Nanobody design against a GNAT family N-acetyltransferase

The target, a GNAT family N-acetyltransferase: MTYALTHDHALRRFDLAQDGVPVAHALYEERGDRLAIYHTEVDRTLRGRGVGAELVSRVLDEVRSTGKSVIPACAYVRSFIADNPEYGDLVA

The starting nanobody, numbered sequentially along its chain: EVKLVESGGGLVQPGGSLRLSCAASGSTSSILVLGWYRQTPGKQRDLVADILSSGAAQYGDSVKGRFTISRDNTKNTVYLQMNSLKPEDTAVYYCYGMSEDIGEYWGQGTQVTVSS

A model of the two together, with the target as the first chain:
Amino acid sequence: MTYALTHDHALRRFDLAQDGVPVAHALYEERGDRLAIYHTEVDRTLRGRGVGAELVSRVLDEVRSTGKSVIPACAYVRSFIADNPEYGDLVA
Amino acid sequence: EVKLVESGGGLVQPGGSLRLSCAASGSTSSILVLGWYRQTPGKQRDLVADILSSGAAQYGDSVKGRFTISRDNTKNTVYLQMNSLKPEDTAVYYCYGMSEDIGEYWGQGTQVTVSS
């Protein structure tokens, strides 16, 4: 299995693909240097299989690499960061 | 500090409608998210709907197409129009808010009961 994240800056969206097939996405709004991630969605047939965690971890890794931070504006991202405190420094 | 006060709950027959309101007061200049969660006894609070100050709205799967969330930023008030109500919608509905500095706030809850 191979995951790839792409970032559509115009749509303010991250897309996760598995073996080239879209499986999840995240939506955000920009608040200065902060990305307010307000929605995550996983293909219904793949829910409960760790795809959401894969999506969010890759999104947060990319945010870190660009020097930006996040506002966890949806419950899934808030819960993910609570469970994975190594990303806590990104919350602004 | 932000205070959230809900209103509009009550008893309604299946197929009926209710409109919930929640007014935010206090240090409200930076409230990013306003919304509604609901809880039945013995279960966790579930997202019903929320809406960003920009107007971007999200809905739980079970209420899409029946509920509409809206927000008046000048009054710091969020509304939930609930149409085509079902017995399964019976719950305590809690207003939820999140500020841009990641402060979270909850209302006291308002009971919605859908029963013939």

All structures and binding effects described here are computed predictions, not measurements.

1. What does I102F do in the nanobody's CDR3? Computed binding goes down. In the starting design, our first incumbent, Ile102 rests against the target's Ile71, Val91 and Ala92. Phenylalanine is also hydrophobic, but its rigid ring may fit this patch poorly. The mutant has no reliable pose in which to check that idea.

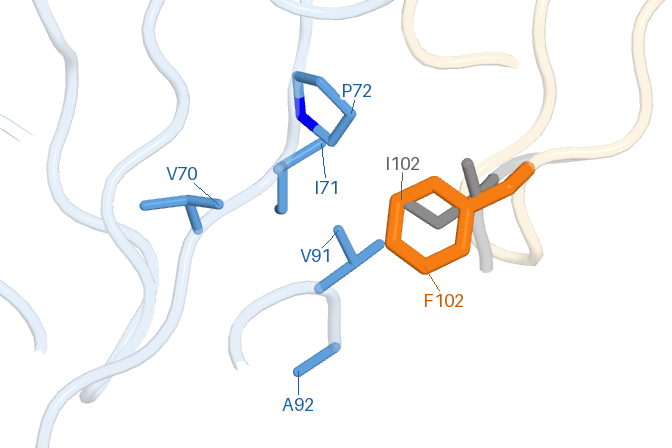
I102F near target Ile71, Val91 and Ala92, with the old side chain gray, the new one orange and target residues blue. Each close-up shows one of several predicted models, with close polar atoms joined by dashes; the text goes by what most predictions agree on, which may be fewer bonds.

2. How does the CDR3 pair M98F/I102L fare? It is predicted to be damaging. The binder's Met98 lay against target Pro72 and Ala73, and Ile102 against the neighbouring hydrophobic patch. Both substitutions keep a nonpolar character while changing shape, but the mutant cannot be placed with confidence, and their effects cannot be separated.

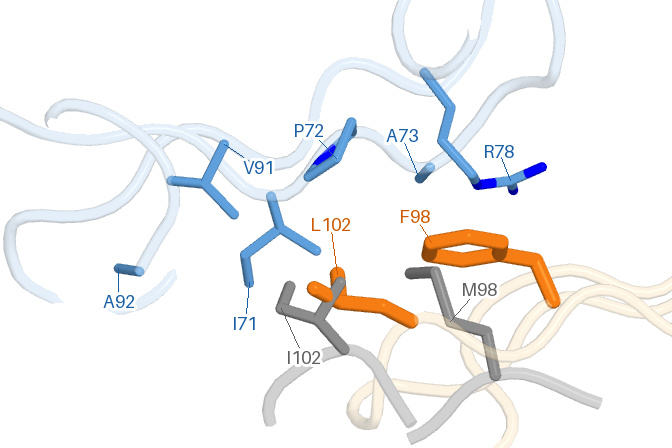
M98F/I102L with target Ile71, Pro72, Ala73, Val91 and Ala92.

3. What happens with S54D in CDR2? The modelled interface deteriorates. The binder's Ser54 hydrogen-bonds to target Glu29. Aspartate would exchange that donor for a negative charge beside another, so repulsion is plausible, although no dependable pose emerges.

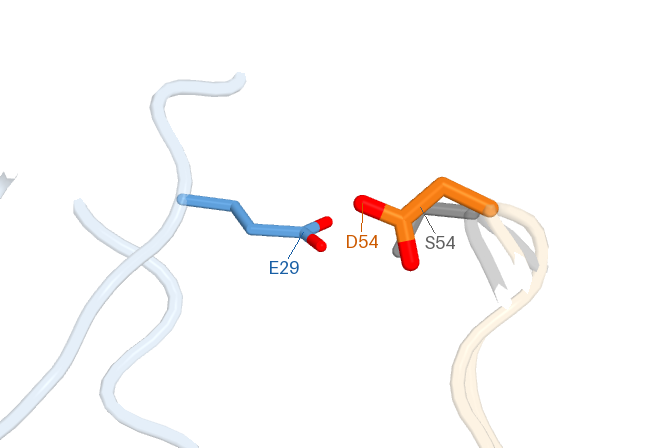
S54D overlaid on the incumbent's pose, beside target Glu29.

4. Where does L32H/D50E, spanning CDR1 and CDR2, take us? Computed binding falls. The binder's Leu32 leaned on target Ile71, while Asp50 only grazed Ala73. Histidine is a more polar partner for isoleucine, and glutamate extends the acid's reach, but with the docking uncertain we cannot blame either alone.

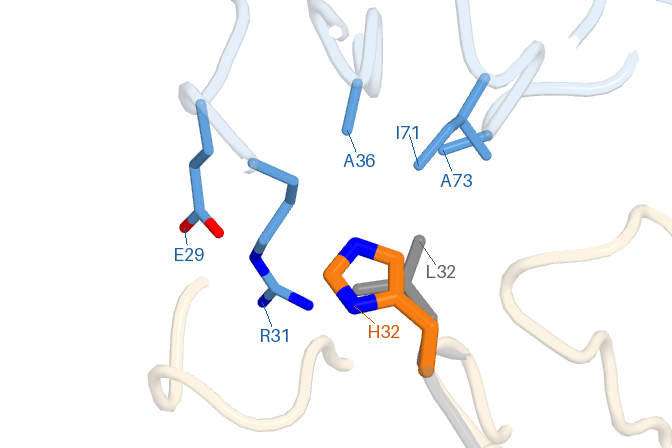
L32H overlaid on the incumbent's pose, near target Arg31, Ile71 and Ala73.

5. What about S54T, which keeps the hydroxyl? This substitution is predicted to be damaging. Threonine could in principle preserve serine's hydrogen bond to target Glu29, yet the mutant finds no convincing pose. The contacts do not explain why.

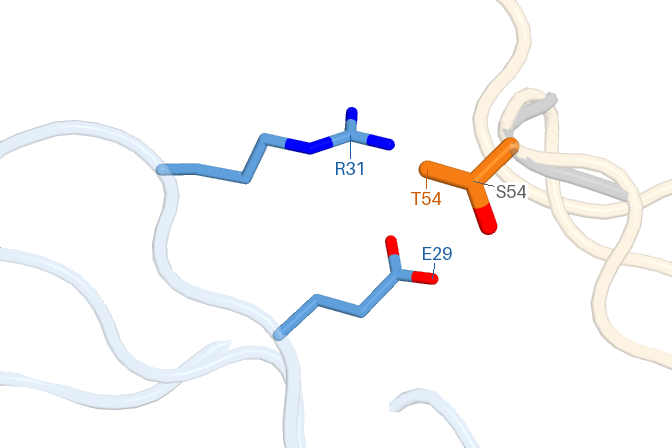
S54T overlaid on the incumbent's pose, near target Glu29 and Arg31.

6. And with an amide there, S54N? Computed binding declines. Asparagine can donate a hydrogen bond, as the binder's serine does to target Glu29, but with different reach and geometry. Its placement is unresolved; having a donor is apparently not enough.

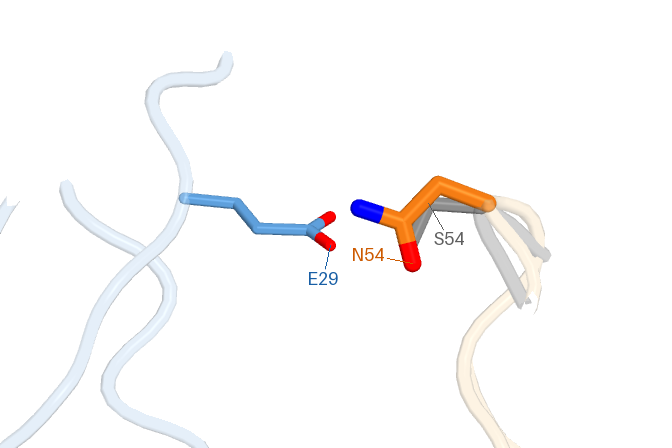
S54N overlaid on the incumbent's pose, beside target Glu29.

7. What comes of S53G/Y96R, in CDR2 and CDR3? The modelled interface worsens, leaving no trustworthy pose. The binder's Ser53 hydrogen-bonded to target Arg31, and Tyr96 both touched and hydrogen-bonded to Arg78. Glycine removes a side chain, while arginine would set a positive charge against another. Either could account for the loss.

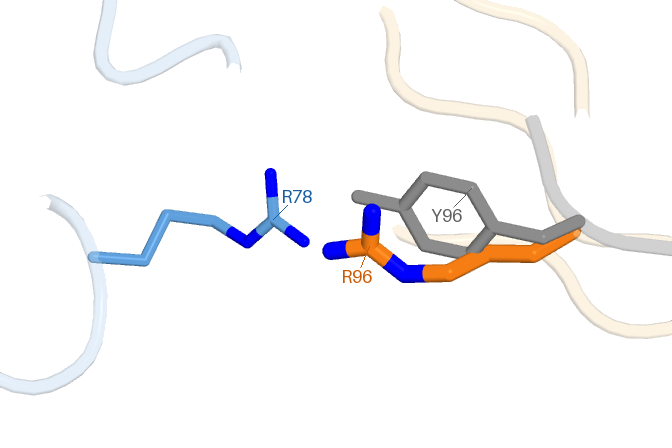
Y96R overlaid on the incumbent's pose, beside target Arg78.

8. How does S54A compare with the incumbent? Its computed binding is lower. Alanine lacks the hydroxyl that bonded to target Glu29 and offers little packing surface in return. That may be the cause, though the mutant's pose is too uncertain to tell.

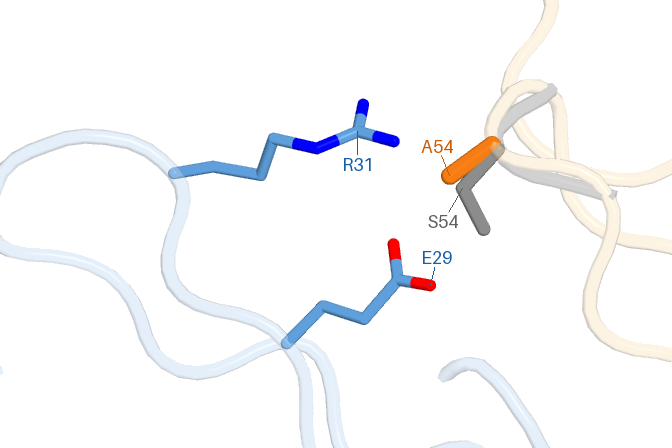
S54A overlaid on the incumbent's pose, near target Glu29 and Arg31.

9. What does S53D do, one position earlier in CDR2? Computed binding goes up sharply. The binder's hydrogen bond to target Arg31 becomes a salt bridge. Asp53 also sits near the like-charged Glu29 of the target, but pairing with the arginine appears to outweigh that cost. This mutant becomes the incumbent.

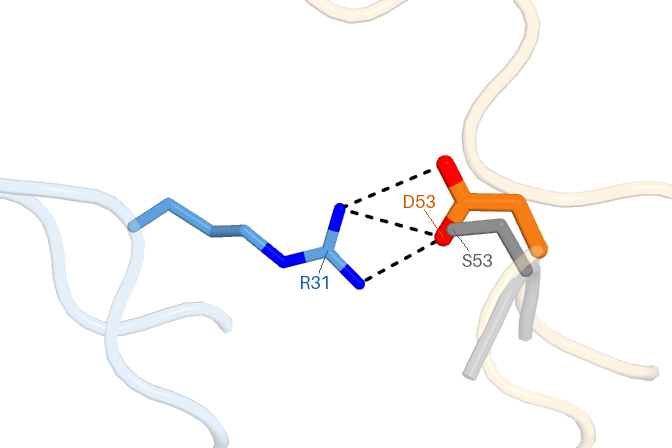
S53D beside target Arg31.

10. How does the new incumbent take E100L in CDR3? The substitution is predicted to be severely damaging. The binder's Glu100 formed salt bridges with target Arg31 and Arg34, plus a backbone hydrogen bond to Arg34. Leucine cannot pair with either charge, which may be why no secure pose is found.

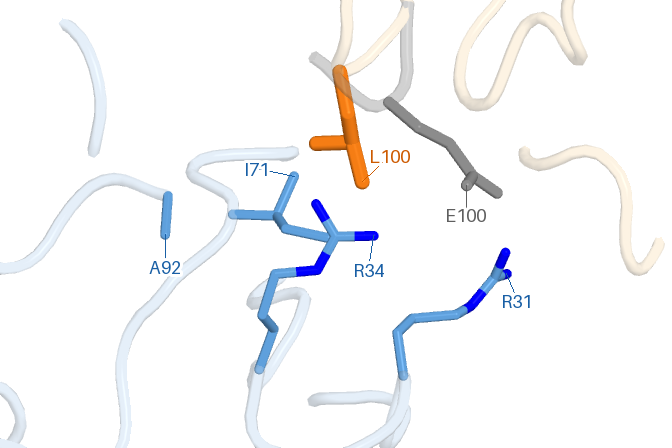
E100L overlaid on the incumbent's pose, near target Arg31, Arg34, Ile71 and Ala92.

11. What follows from Y96V in CDR3? The modelled interface deteriorates greatly. Tyr96 offered a ring and a hydrogen bond to Arg78, on a target helix; the short valine holds no lasting contact. The binder's Tyr37 also loses its bond to Arg78, and Gln58 and Met98 lose packing on target Tyr38 and Ala73, respectively. New hydrogen bonds, from Gln58 to Tyr38's backbone and from Ile102's backbone to Arg78, apparently fail to compensate.

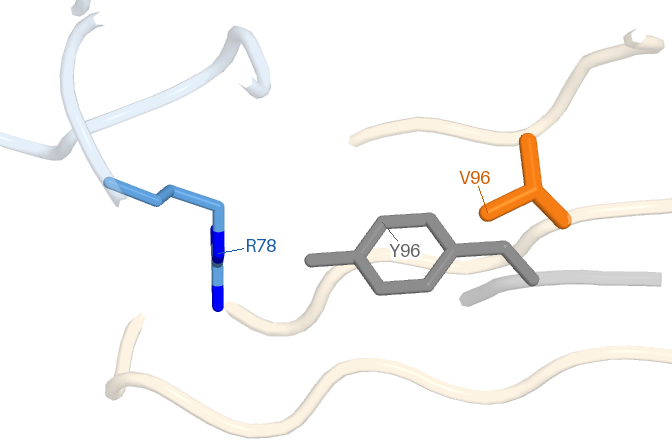
Y96V beside target Arg78.

12. What if two substitutions we have met are combined as D50E/E100L? Computed binding goes up, making this the incumbent. Where Asp50 scarcely reached target Ala73, the longer Glu50 forms a salt bridge with Arg78 and a hydrogen bond to the backbone of Ala75. The binder's Leu100 gives up both salt bridges but keeps the backbone bond to Arg34, and framework Leu47 now touches target Ala75. Since E100L alone was very harmful, Glu50 evidently rescues it, probably by anchoring the helix.

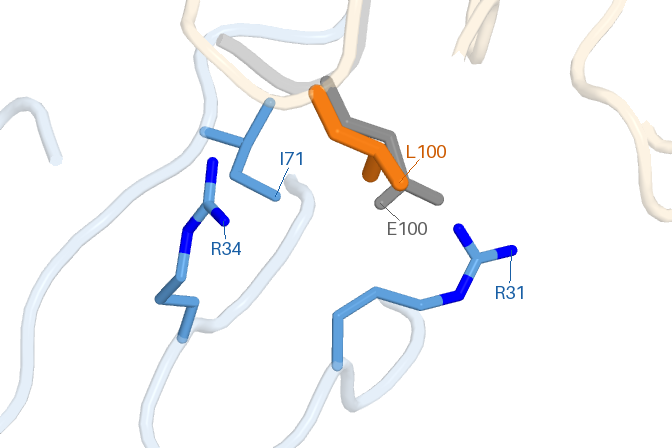
E100L with target Arg31, Arg34 and Ile71.

13. What is the effect of L32D/E50L? Computed binding drops steeply, and the nanobody docks differently. Its Asp32 pairs with target Arg31 where Leu32 had touched Ile71. Leu50 lies against target Tyr38, without glutamate's bonds to Ala75 and Arg78. The shares of the two substitutions are unknown, but a new salt bridge clearly does not guarantee a better model.

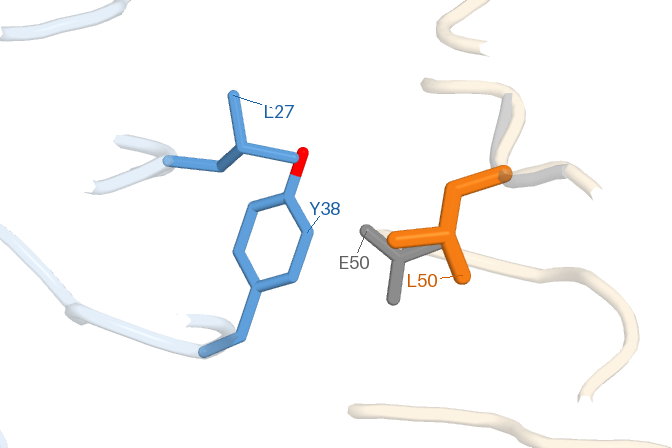
E50L near target Leu27 and Tyr38, with the earlier binder overlaid on the new pose.

14. How does S54D behave on the present incumbent? It is predicted to be highly damaging, and the pose is undetermined. The serine's hydrogen bond to target Glu29 would again give way to an acid, now next to the binder's own Asp53. Crowded negative charge is a reasonable suspect.

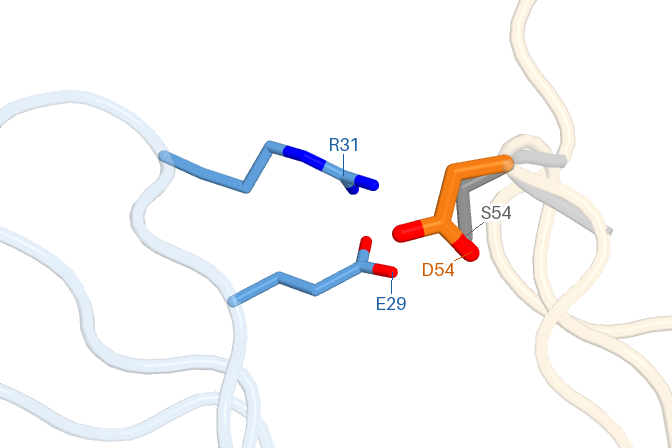
S54D overlaid on the incumbent's pose, near target Glu29 and Arg31.

15. What do two isoleucines in CDR2, L52I/S54I, bring? The modelled interface improves, and this mutant takes over as incumbent. Leu52 touched target Glu29 and Tyr38, whereas Ile52 touches only Tyr38. Ile54 packs against Glu29 in place of serine's hydrogen bond. The binder's Asp53 is no longer close to Glu29, although its Lys64 now approaches the like-charged target Arg47. Better packing and eased acid repulsion may explain the gain, which belongs to the pair.

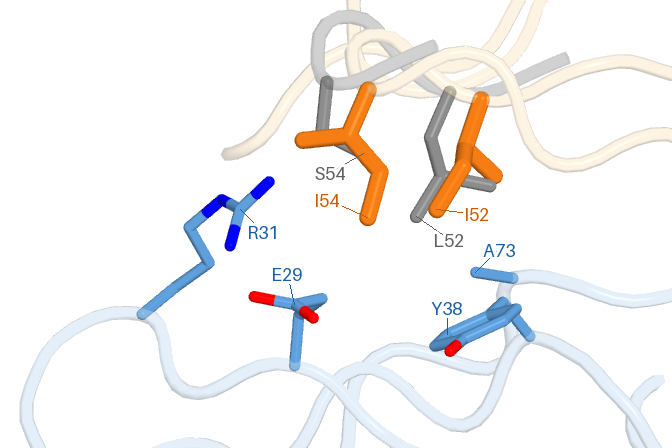
L52I/S54I with target Glu29, Arg31, Tyr38 and Ala73.

16. What results from more bulk in CDR2, with I54F/A56T? Computed binding goes down. Phe54 keeps the contact with target Glu29 and adds Tyr38, which Thr56 touches as alanine did. The binder's Glu50 gains packing on target Ala75, but Leu32 loses Ile71 and Leu100 loses Arg31. The larger side chains may together nudge the nanobody out of position.

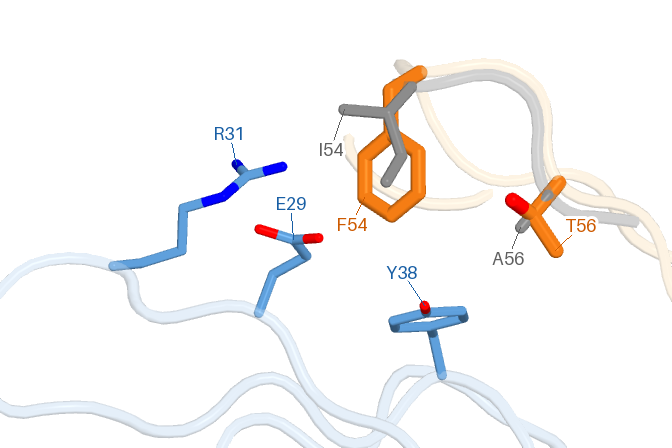
I54F/A56T with target Glu29, Arg31 and Tyr38.

17. How does Q58H/G103S, in CDR2 and CDR3, turn out? The pair is predicted to be very damaging. The binder's Gln58 lay against target His39 and hydrogen-bonded to it; Gly103 had no stable contact. Histidine might miss that bond, or serine might restrict the loop's shape, but no credible pose is available to decide.

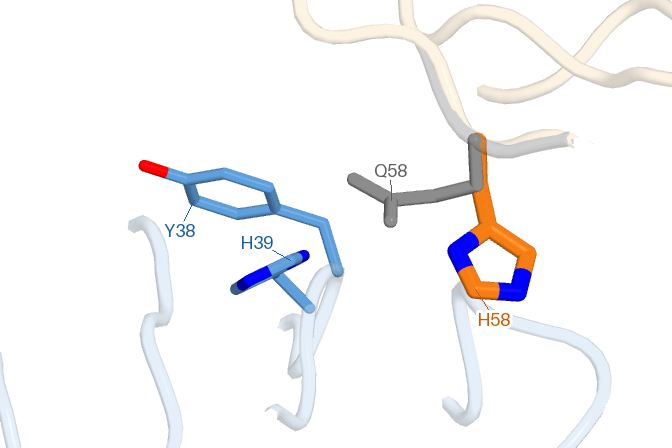
Q58H overlaid on the incumbent's pose, near target Tyr38 and His39.

18. What should we expect from V33I/Y96R, in CDR1 and CDR3? Computed binding falls a long way, and the docking is unreliable. The binder's Val33 fitted against target Ala73, where isoleucine needs more room. Arg96 would replace tyrosine's contacts with a like charge facing target Arg78. This agrees with the other losses at position 96, though V33I may contribute.

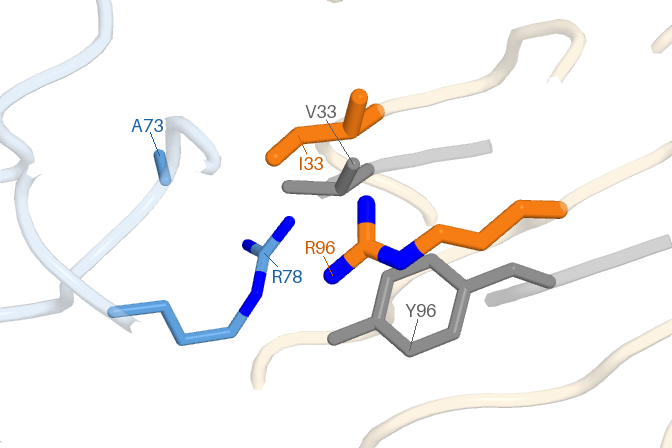
V33I/Y96R with target Ala73 and Arg78.

19. What does A56P do in CDR2? The modelled interface deteriorates markedly. Alanine touched target Tyr38; proline touches Leu27 and His39 as well. The binder's Glu50 gains packing on Ala75 and Gln58 a hydrogen bond to the backbone of Thr40, but Leu32 leaves Ile71 and Gln58 stops packing against His39. Proline's constrained backbone may distort the loop, costing more than the added contacts repay.

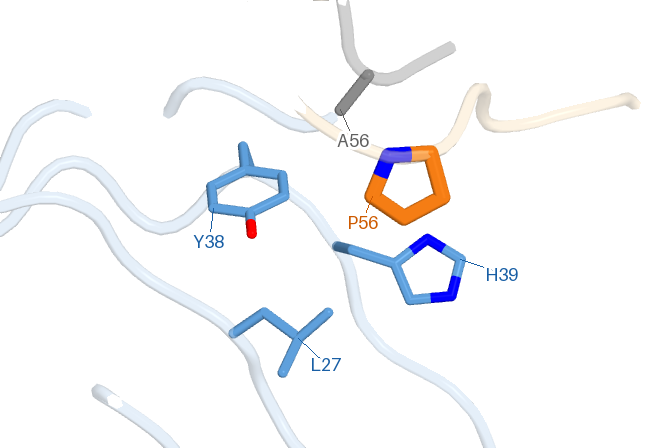
A56P with target Leu27, Tyr38 and His39.

The best design overall is mutant 15, carrying D50E/L52I/S53D/S54I/E100L. It has a confidently modelled interface and far better predicted binding than the start.

Its sequence: EVKLVESGGGLVQPGGSLRLSCAASGSTSSILVLGWYRQTPGKQRDLVAEIIDIGAAQYGDSVKGRFTISRDNTKNTVYLQMNSLKPEDTAVYYCYGMSLDIGEYWGQGTQVTVSS

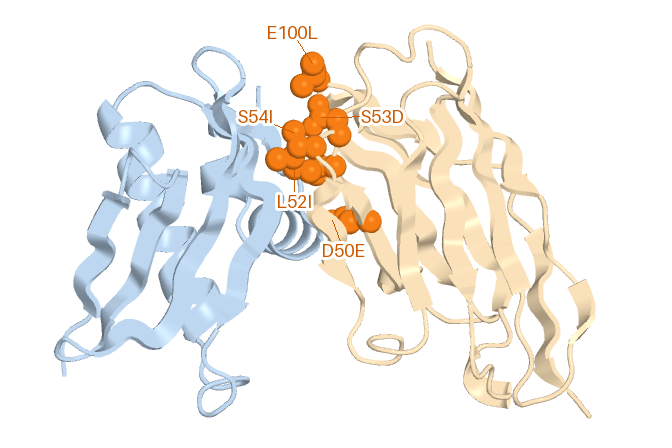
The final complex, with the target pale blue, the binder pale orange and side chains that differ from the start as orange spheres.

What, then, does this target want? The predictions favor well-placed acids facing its arginines: a binder aspartate at 53 for Arg31, and a glutamate at 50, long enough to reach Arg78 and the backbone of Ala75. The binder's Tyr37 and Tyr96 also hydrogen-bond to Arg78, and Gln58 to His39.

Around these polar anchors, the models favor nonpolar side chains of modest size. The binder's Ile52 and Ala56 meet target Tyr38, and Ile54, introduced together with Ile52, meets Glu29. Leu32 lies on Ile71, Val33 on Ala73, Leu47 on Ala75, and Ile102 on Ile71, Val91 and Ala92. Leu100 packs against Arg31 and bonds through its backbone to Arg34, but is supported only in the company of Glu50.

The predictions argue against an acid at binder position 54, proline at 56, phenylalanine at 102 and loss of the tyrosine at 96. Added bulk or extra contacts in CDR2 are not favored when they come at the expense of packing elsewhere.